Scientist: The target is a polymerase nucleotidyl transferase domain-containing protein from Alphaproteobacteria, possibly a single domain of it.

Target sequence: MAETATSDLLEKVLDTLRRSQSDLRREGIVHAAVFGSVARRQERPDSDIDLLVDVDQQASTIDLLDIIRLERLLSRELGRPVELTVRDRLKPAFRAGVEREAVRAY

Starting nanobody, numbered sequentially: QVQLQESGGGLVQPGGSLRLSCAASGSISSSNDMGWYRQAPGKQREPVAISLSDGSTYYAEPVKGRFTISRDNAQNKVYLQMNSLKPEDTAVYYCWLDLGRLFDESWGQGTQVTVSS

Predicted structure:
Amino acid sequence: MAETATSDLLEKVLDTLRRSQSDLRREGIVHAAVFGSVARRQERPDSDIDLLVDVDQQASTIDLLDIIRLERLLSRELGRPVELTVRDRLKPAFRAGVEREAVRAY
Amino acid sequence: QVQLQESGGGLVQPGGSLRLSCAASGSISSSNDMGWYRQAPGKQREPVAISLSDGSTYYAEPVKGRFTISRDNAQNKVYLQMNSLKPEDTAVYYCWLDLGRLFDESWGQGTQVTVSS
């Protein structure tokens, strides 16, 4: 409807992640947070949603196709492209900046 | 609501080929993503190939160049052509369908593929 109006995208994303926590944990995603322009509340109408996730190292190695599948599922739910970034795969220098701005869903 | 039925599995020698087929019952549209996963004994289920609704395809690294996913939206089917099969491809292969809602997915019962001399 008027999803592009003045709605609070950050809160929508956080709510979606929290509602989906059990399913996401079953996929091996033990923590999830929002970073980037959405976390700063500076997103443009065409901005992607950037998510920072921690994965369960004991359960399995999450594969690129798993990431693509999860991005597609979340993108359809949220109505715009979602990009999943695994915390441990970030370079240490870049990680500090992302972590400083990240807003945790769980 | 949507039920998936795999077929085409079997026993094949290394270097052989198989074509897996997955038929969907119920309402499926060109807007659904589909794909194949597999699970070998004692291992976790892993993705094999995904066919997105926009026509894009993606393959797991161990199968690139050997497997080809295709779909027939008019018949509600997805296929996996498996060439140059190796013993490490031995697994139960599952068809997967995204139903359009978050974590609203359908999975088939699986078809056994065994690659052995």

All structures and outcomes here are computed predictions, not measurements.

What does the first trial, the nanobody's Ser31→Ala/Tyr58→Val/Glu105→Asp, do?

Colleague: It is predicted to be very harmful, with no reliable pose. In the starting design, our reference, Tyr58 in CDR2 rests against the target's Leu65 and Ile68, Glu105 in CDR3 forms a salt bridge with its Arg69, and Ser31 in CDR1 only grazes its Arg76. Shorter side chains may fall short of these partners, but no substitution can be singled out.

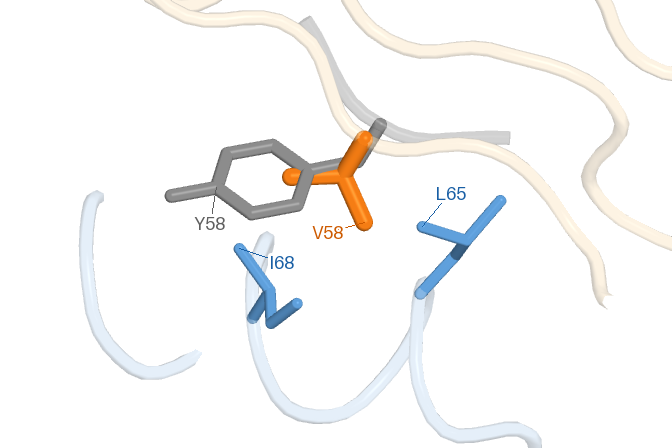
Tyr58→Val beside Leu65 and Ile68, with the old side chain gray, the new one orange and target residues blue. Only one of the repeated predictions is pictured each time, with dashes for its possible hydrogen bonds; the text goes by what most predictions agree on, which may be fewer bonds.

Scientist: What about Ser31→Asp/Asp98→Ile?

Colleague: That is expected to enhance affinity, and it becomes the reference. Position 98 in CDR3 trades a salt bridge with the target's Arg76 for packing against Leu73 and Arg76, while the binder's Asp31 makes a backbone hydrogen bond with that arginine. Isoleucine plausibly suits a helical surface made of leucine and the nonpolar stem of arginine.

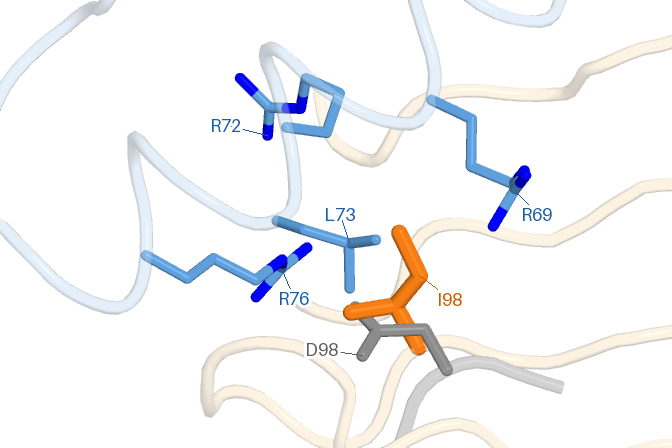
Ile98 replacing aspartate near the target's Arg69, Arg72, Leu73 and Arg76.

Scientist: And Ile98→Ser/Phe103→Arg?

Colleague: It is a poorer predicted binder. Ser98 hardly reaches the target's Leu73 and Arg76. Further along CDR3, Arg103 gains a salt bridge with the target's Asp23 but gives up phenylalanine's packing on Leu24, Leu70 and Leu73. The charge pair apparently cannot repay the lost nonpolar contact.

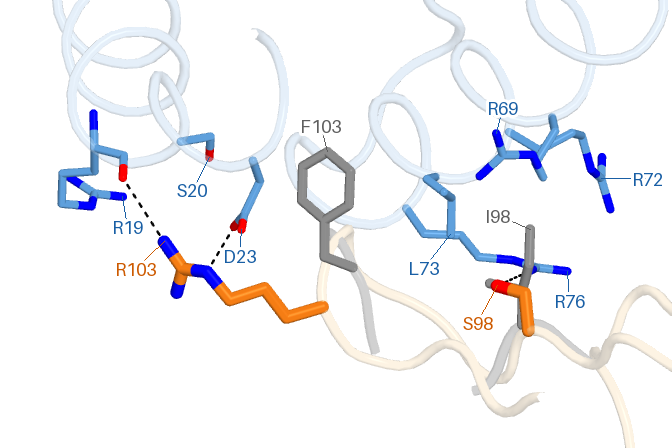
Phe103→Arg/Ile98→Ser near the target's Asp23, Leu73 and Arg76.

Scientist: How does Leu102→Tyr/Phe103→Arg fare?

Colleague: It is far less likely to bind, by the model, and has no dependable pose. In the reference, both residues lie against a leucine-rich target patch around Leu73. A bulkier ring next to a positive charge may fit poorly there, though there are no new contacts to confirm it.

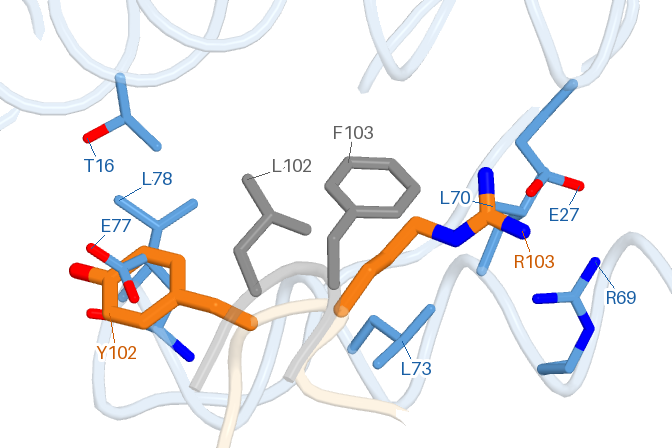
Leu102→Tyr/Phe103→Arg laid onto the earlier pose, near the target's Leu70, Leu73 and Glu77.

Scientist: What happens with Asp31→Ser/Arg101→Lys?

Colleague: It is predicted to be neutral, so the reference stays. Serine keeps the backbone hydrogen bond with the target's Arg76, and lysine, like arginine, only brushes Glu77. That Ser31 serves here suggests Ile98 supplied most of the earlier gain.

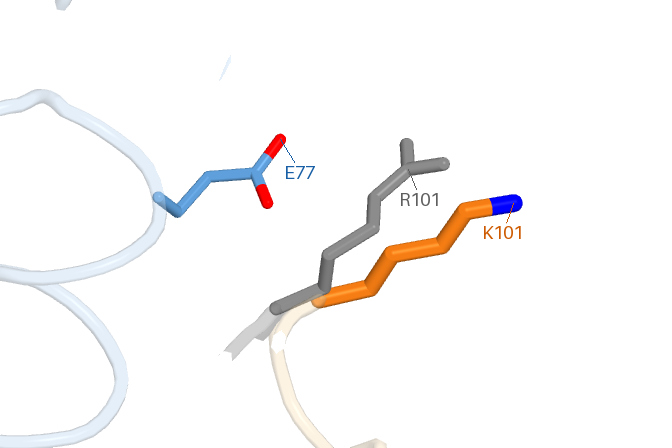
Arg101→Lys beside the target's Glu77.

Scientist: And Asp33→Ser/Gly100→Leu/Arg101→Lys?

Colleague: This is predicted to be strongly deleterious, and the model finds no convincing pose. Asp33 in CDR1 forms salt bridges with the target's Arg72 and Arg76, which uncharged serine cannot replace. Leucine also adds bulk where Gly100 skims Arg76 and Glu77. Lys101 seemed tolerable before, so suspicion falls on the other two.

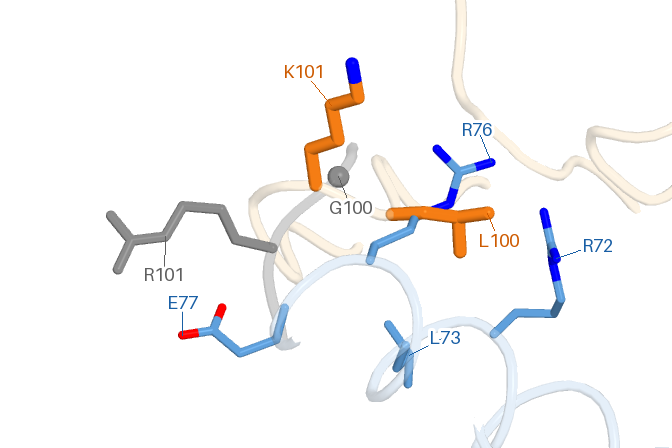
Arg101→Lys/Gly100→Leu laid onto the earlier pose, near the target's Arg72, Leu73, Arg76 and Glu77.

Scientist: What does Ile98→Val/Gly100→Ala do?

Colleague: It is expected to reduce affinity. Valine still meets the target's Leu73 but no longer packs against Arg76, and Ala100 makes only a glancing contact with that arginine. The cause could be shorter reach at 98, less backbone freedom at 100, or both.

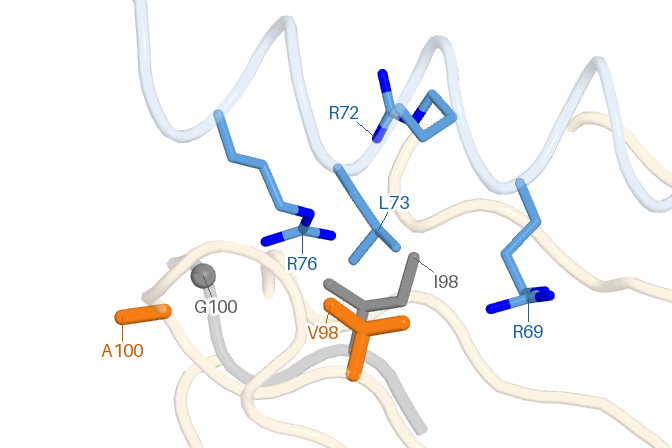
Ile98→Val/Gly100→Ala near the target's Arg72, Leu73 and Arg76.

Scientist: How about Ser53→Val/Tyr58→Asn/Phe103→Trp?

Colleague: The trial is predicted to be harmless, with no real gain, and is not kept. Val53 in CDR2 loses serine's hydrogen bond to the target's Arg72, and the framework's Tyr37 loses its bond to Arg69. Asn58 still contacts Leu65 and Ile68, while Trp103 covers much the same leucines as phenylalanine and adds hydrogen bonds to Ser20 and Asp23. Gains and losses may cancel.

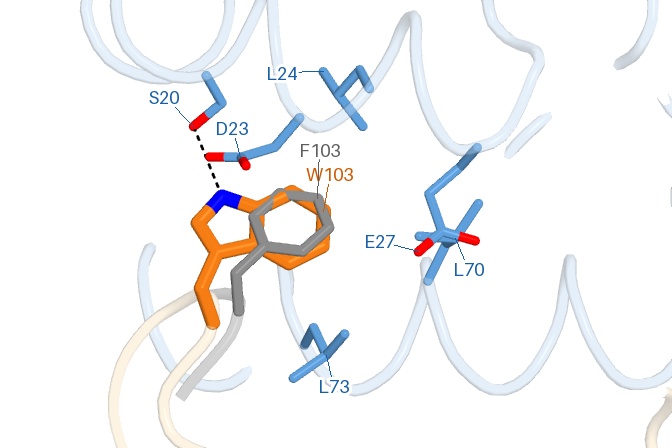
Phe103→Trp among the target's Ser20, Asp23, Leu24, Leu70 and Leu73.

Scientist: And Tyr59→His/Leu99→Trp/Leu102→Pro?

Colleague: This is a better predicted binder and takes over as the reference. His59 and Trp99 only graze the target, and Pro102 retains just the packing on Glu77. However, the binder's Asp31 gains a salt bridge with Arg76, and its Phe103 moves off the target's Asp23, Glu27 and Leu70 toward Leu74. Proline may reshape CDR3 favorably, but the substitutions' own contacts don't explain the gain.

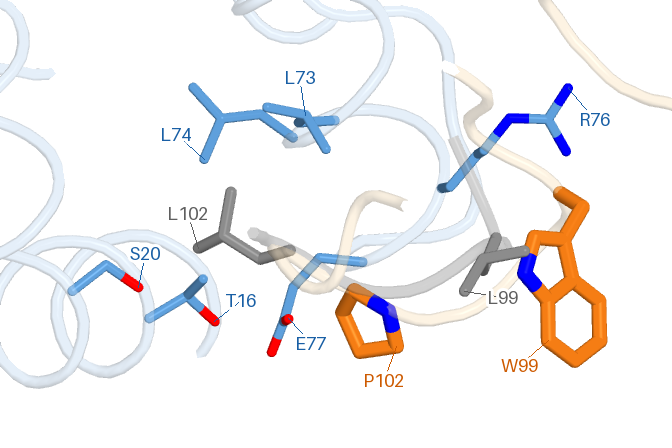
Leu102→Pro/Leu99→Trp near the target's Leu73, Leu74, Arg76 and Glu77.

Scientist: What comes of Asp31→Ser/Tyr58→Val?

Colleague: It is predicted to be harmful. Ser31 keeps the backbone bond with the target's Arg76, but this reference also has a salt bridge there, which serine forfeits. Val58 still touches Leu65 and Ile68, though with a smaller side chain. Either could contribute.

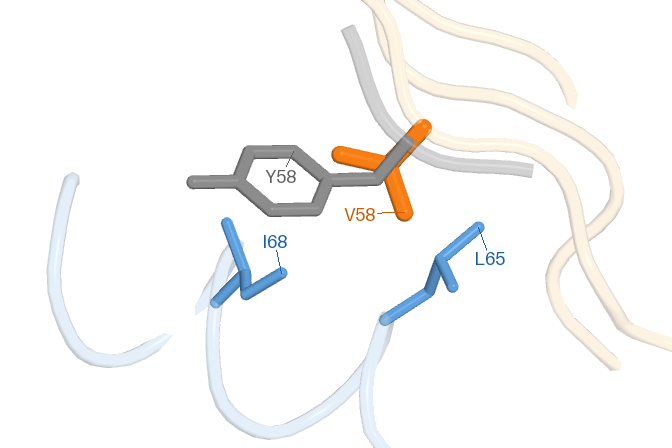
Tyr58→Val beside the target's Leu65 and Ile68.

Scientist: And Arg101→Pro/Phe103→Gly?

Colleague: That is predicted to be beneficial, and it is the new reference. Removing the ring sacrifices packing on the target's Ser20, Leu24 and Leu74, but Gly103 makes a backbone hydrogen bond with Glu77. The binder's Gly100 forms another with Arg76, and Ile98 now packs against Arg69. Pro101 itself makes little contact. Rigid proline and flexible glycine may together let the loop's backbone settle against the helix.

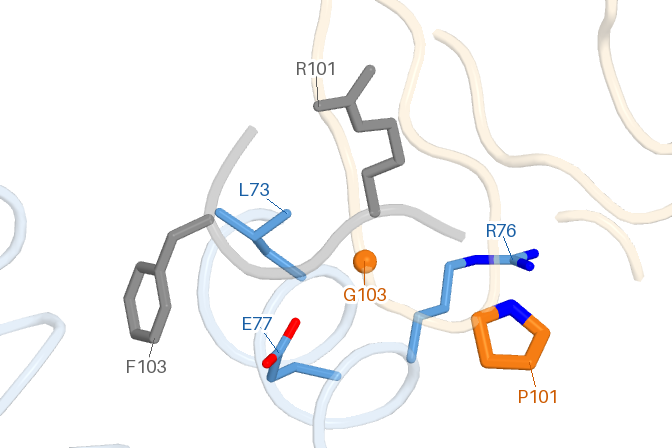
Phe103→Gly/Arg101→Pro near the target's Leu73, Arg76 and Glu77, with the old binder laid onto the new pose.

Scientist: How does Tyr58→Phe/Gly100→Met do?

Colleague: It is less likely to bind, by the model. Phe58 preserves the packing on the target's Leu65 and Ile68. Met100 has no lasting contact, and the loop's backbone bonds to Arg76 and Glu77 both disappear. That points toward position 100, although the missing tyrosine hydroxyl is not tested separately.

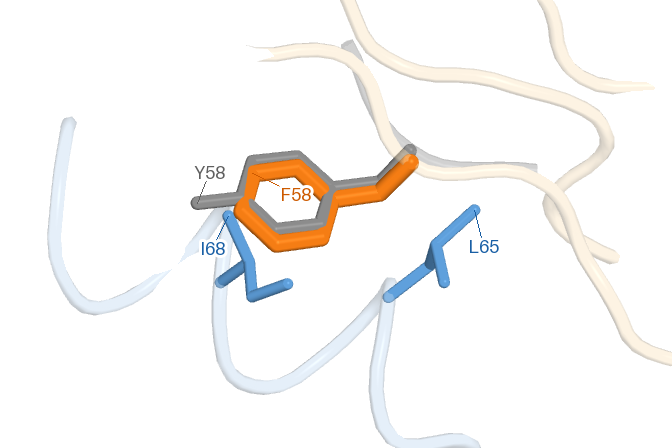
Tyr58→Phe beside the target's Leu65 and Ile68.

Scientist: What about Asn32→Ser/Glu105→Val?

Colleague: It is expected to reduce affinity sharply. Valine touches the target's Arg69 but cannot pair with its charge, while position 32 stays marginal, brushing Arg72 instead of Arg76. The whole pose shifts, breaking the binder's Asp33 salt bridge with Arg76 and Tyr37 hydrogen bond to Asp66. Glu105 may therefore anchor the orientation.

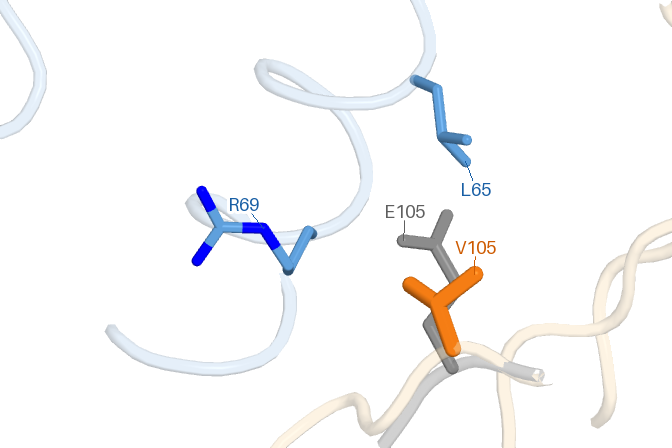
Glu105→Val near the target's Leu65 and Arg69, with the old binder laid onto the new pose.

Scientist: And Asp31→Ser/Gly103→Phe?

Colleague: It is a poorer predicted binder. Ser31 again gives up the salt bridge with the target's Arg76. The restored phenylalanine scarcely meets Glu77, and the backbone bonds from positions 100 and 103 are gone. The ring that packed well in earlier loops seems to find no such seat in this one.

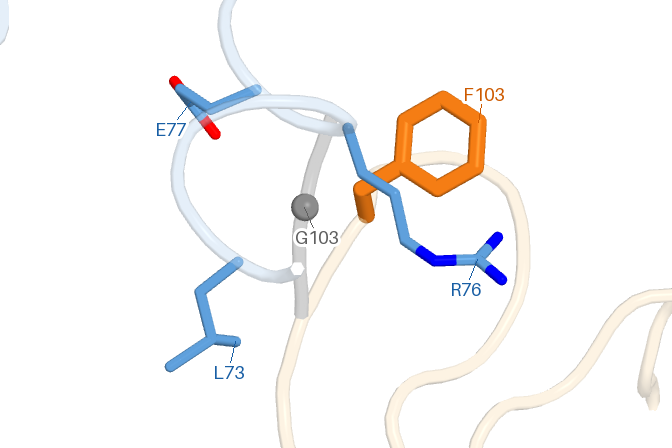
Gly103→Phe near the target's Leu73, Arg76 and Glu77.

Scientist: What does Gly100→Tyr/Gly103→Tyr give?

Colleague: It is predicted to be highly deleterious. Tyr103 does pack against the target's Leu73, Arg76 and Glu77, but Tyr100 makes only slight contact, both glycines' backbone bonds vanish, and Ile98 leaves Arg69. Added packing apparently cannot replace the close approach of the backbone.

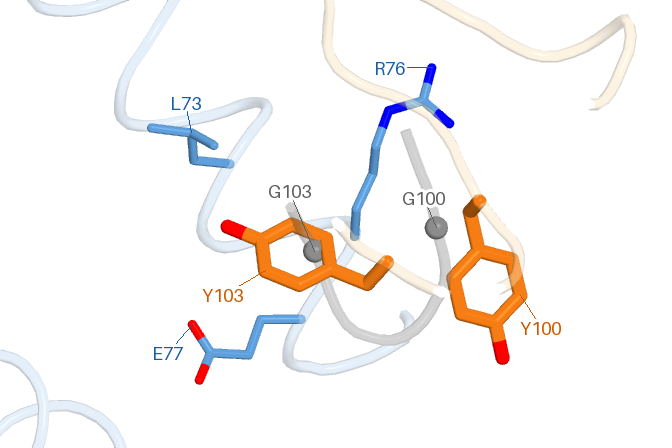
Gly103→Tyr/Gly100→Tyr near the target's Leu73, Arg76 and Glu77.

Scientist: And Asp33→His/Gly100→Arg/Gly103→Ser?

Colleague: This is much less likely to bind, by the model, and no trustworthy pose emerges. It removes the acid that pairs with the target's Arg72 and Arg76, puts a positive charge near those arginines, and replaces both backbone-bonding glycines. Each could hurt, but their shares are unknown.

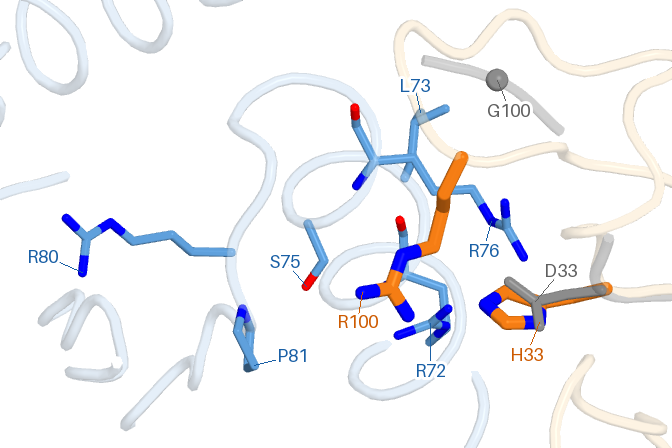
Asp33→His/Gly100→Arg laid onto the earlier pose, near the target's Arg72, Leu73 and Arg76.

Scientist: Which design is best overall?

Colleague: The one carrying Ser31→Asp/Tyr59→His/Asp98→Ile/Leu99→Trp/Arg101→Pro/Leu102→Pro/Phe103→Gly. It is a far better predicted binder than the start, with a confidently modelled interface.

Final sequence: QVQLQESGGGLVQPGGSLRLSCAASGSISSDNDMGWYRQAPGKQREPVAISLSDGSTYHAEPVKGRFTISRDNAQNKVYLQMNSLKPEDTAVYYCWLIWGPPGDESWGQGTQVTVSS

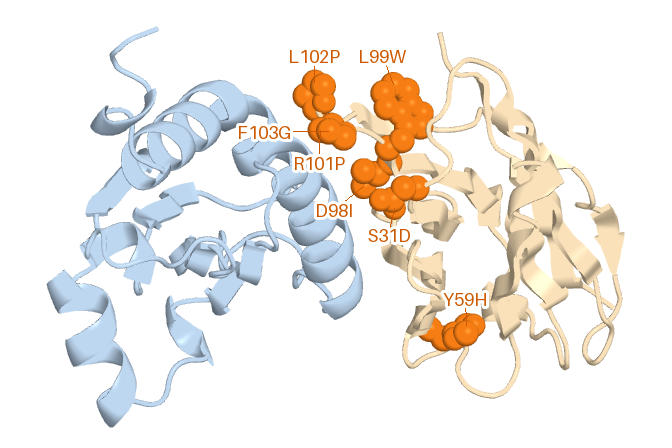
The final complex, with the target pale blue, the binder pale orange and side chains that differ from the start as orange spheres.

Scientist: So what does this target want from a binder?

Colleague: The predictions favor acids facing its helical arginines: Glu105 for Arg69, Asp33 for Arg72 and Arg76, and Asp31 for Arg76. Between these they favor nonpolar packing, with Ile98 on the target's Arg69 and Leu73, and Ile50 and Tyr58 on its Leu65 and Ile68, though position 58 allows some variation. The binder's Tyr37, Pro47, Leu52, Trp96 and Trp107 also support the interface but were never varied.

In the proline-containing CDR3, the predictions favor glycines at 100 and 103, whose backbones bond with the target's Arg76 and Glu77. They argue against enlarging those glycines, shrinking Ile98 or removing the acids, with the caveat that every trial combined several substitutions.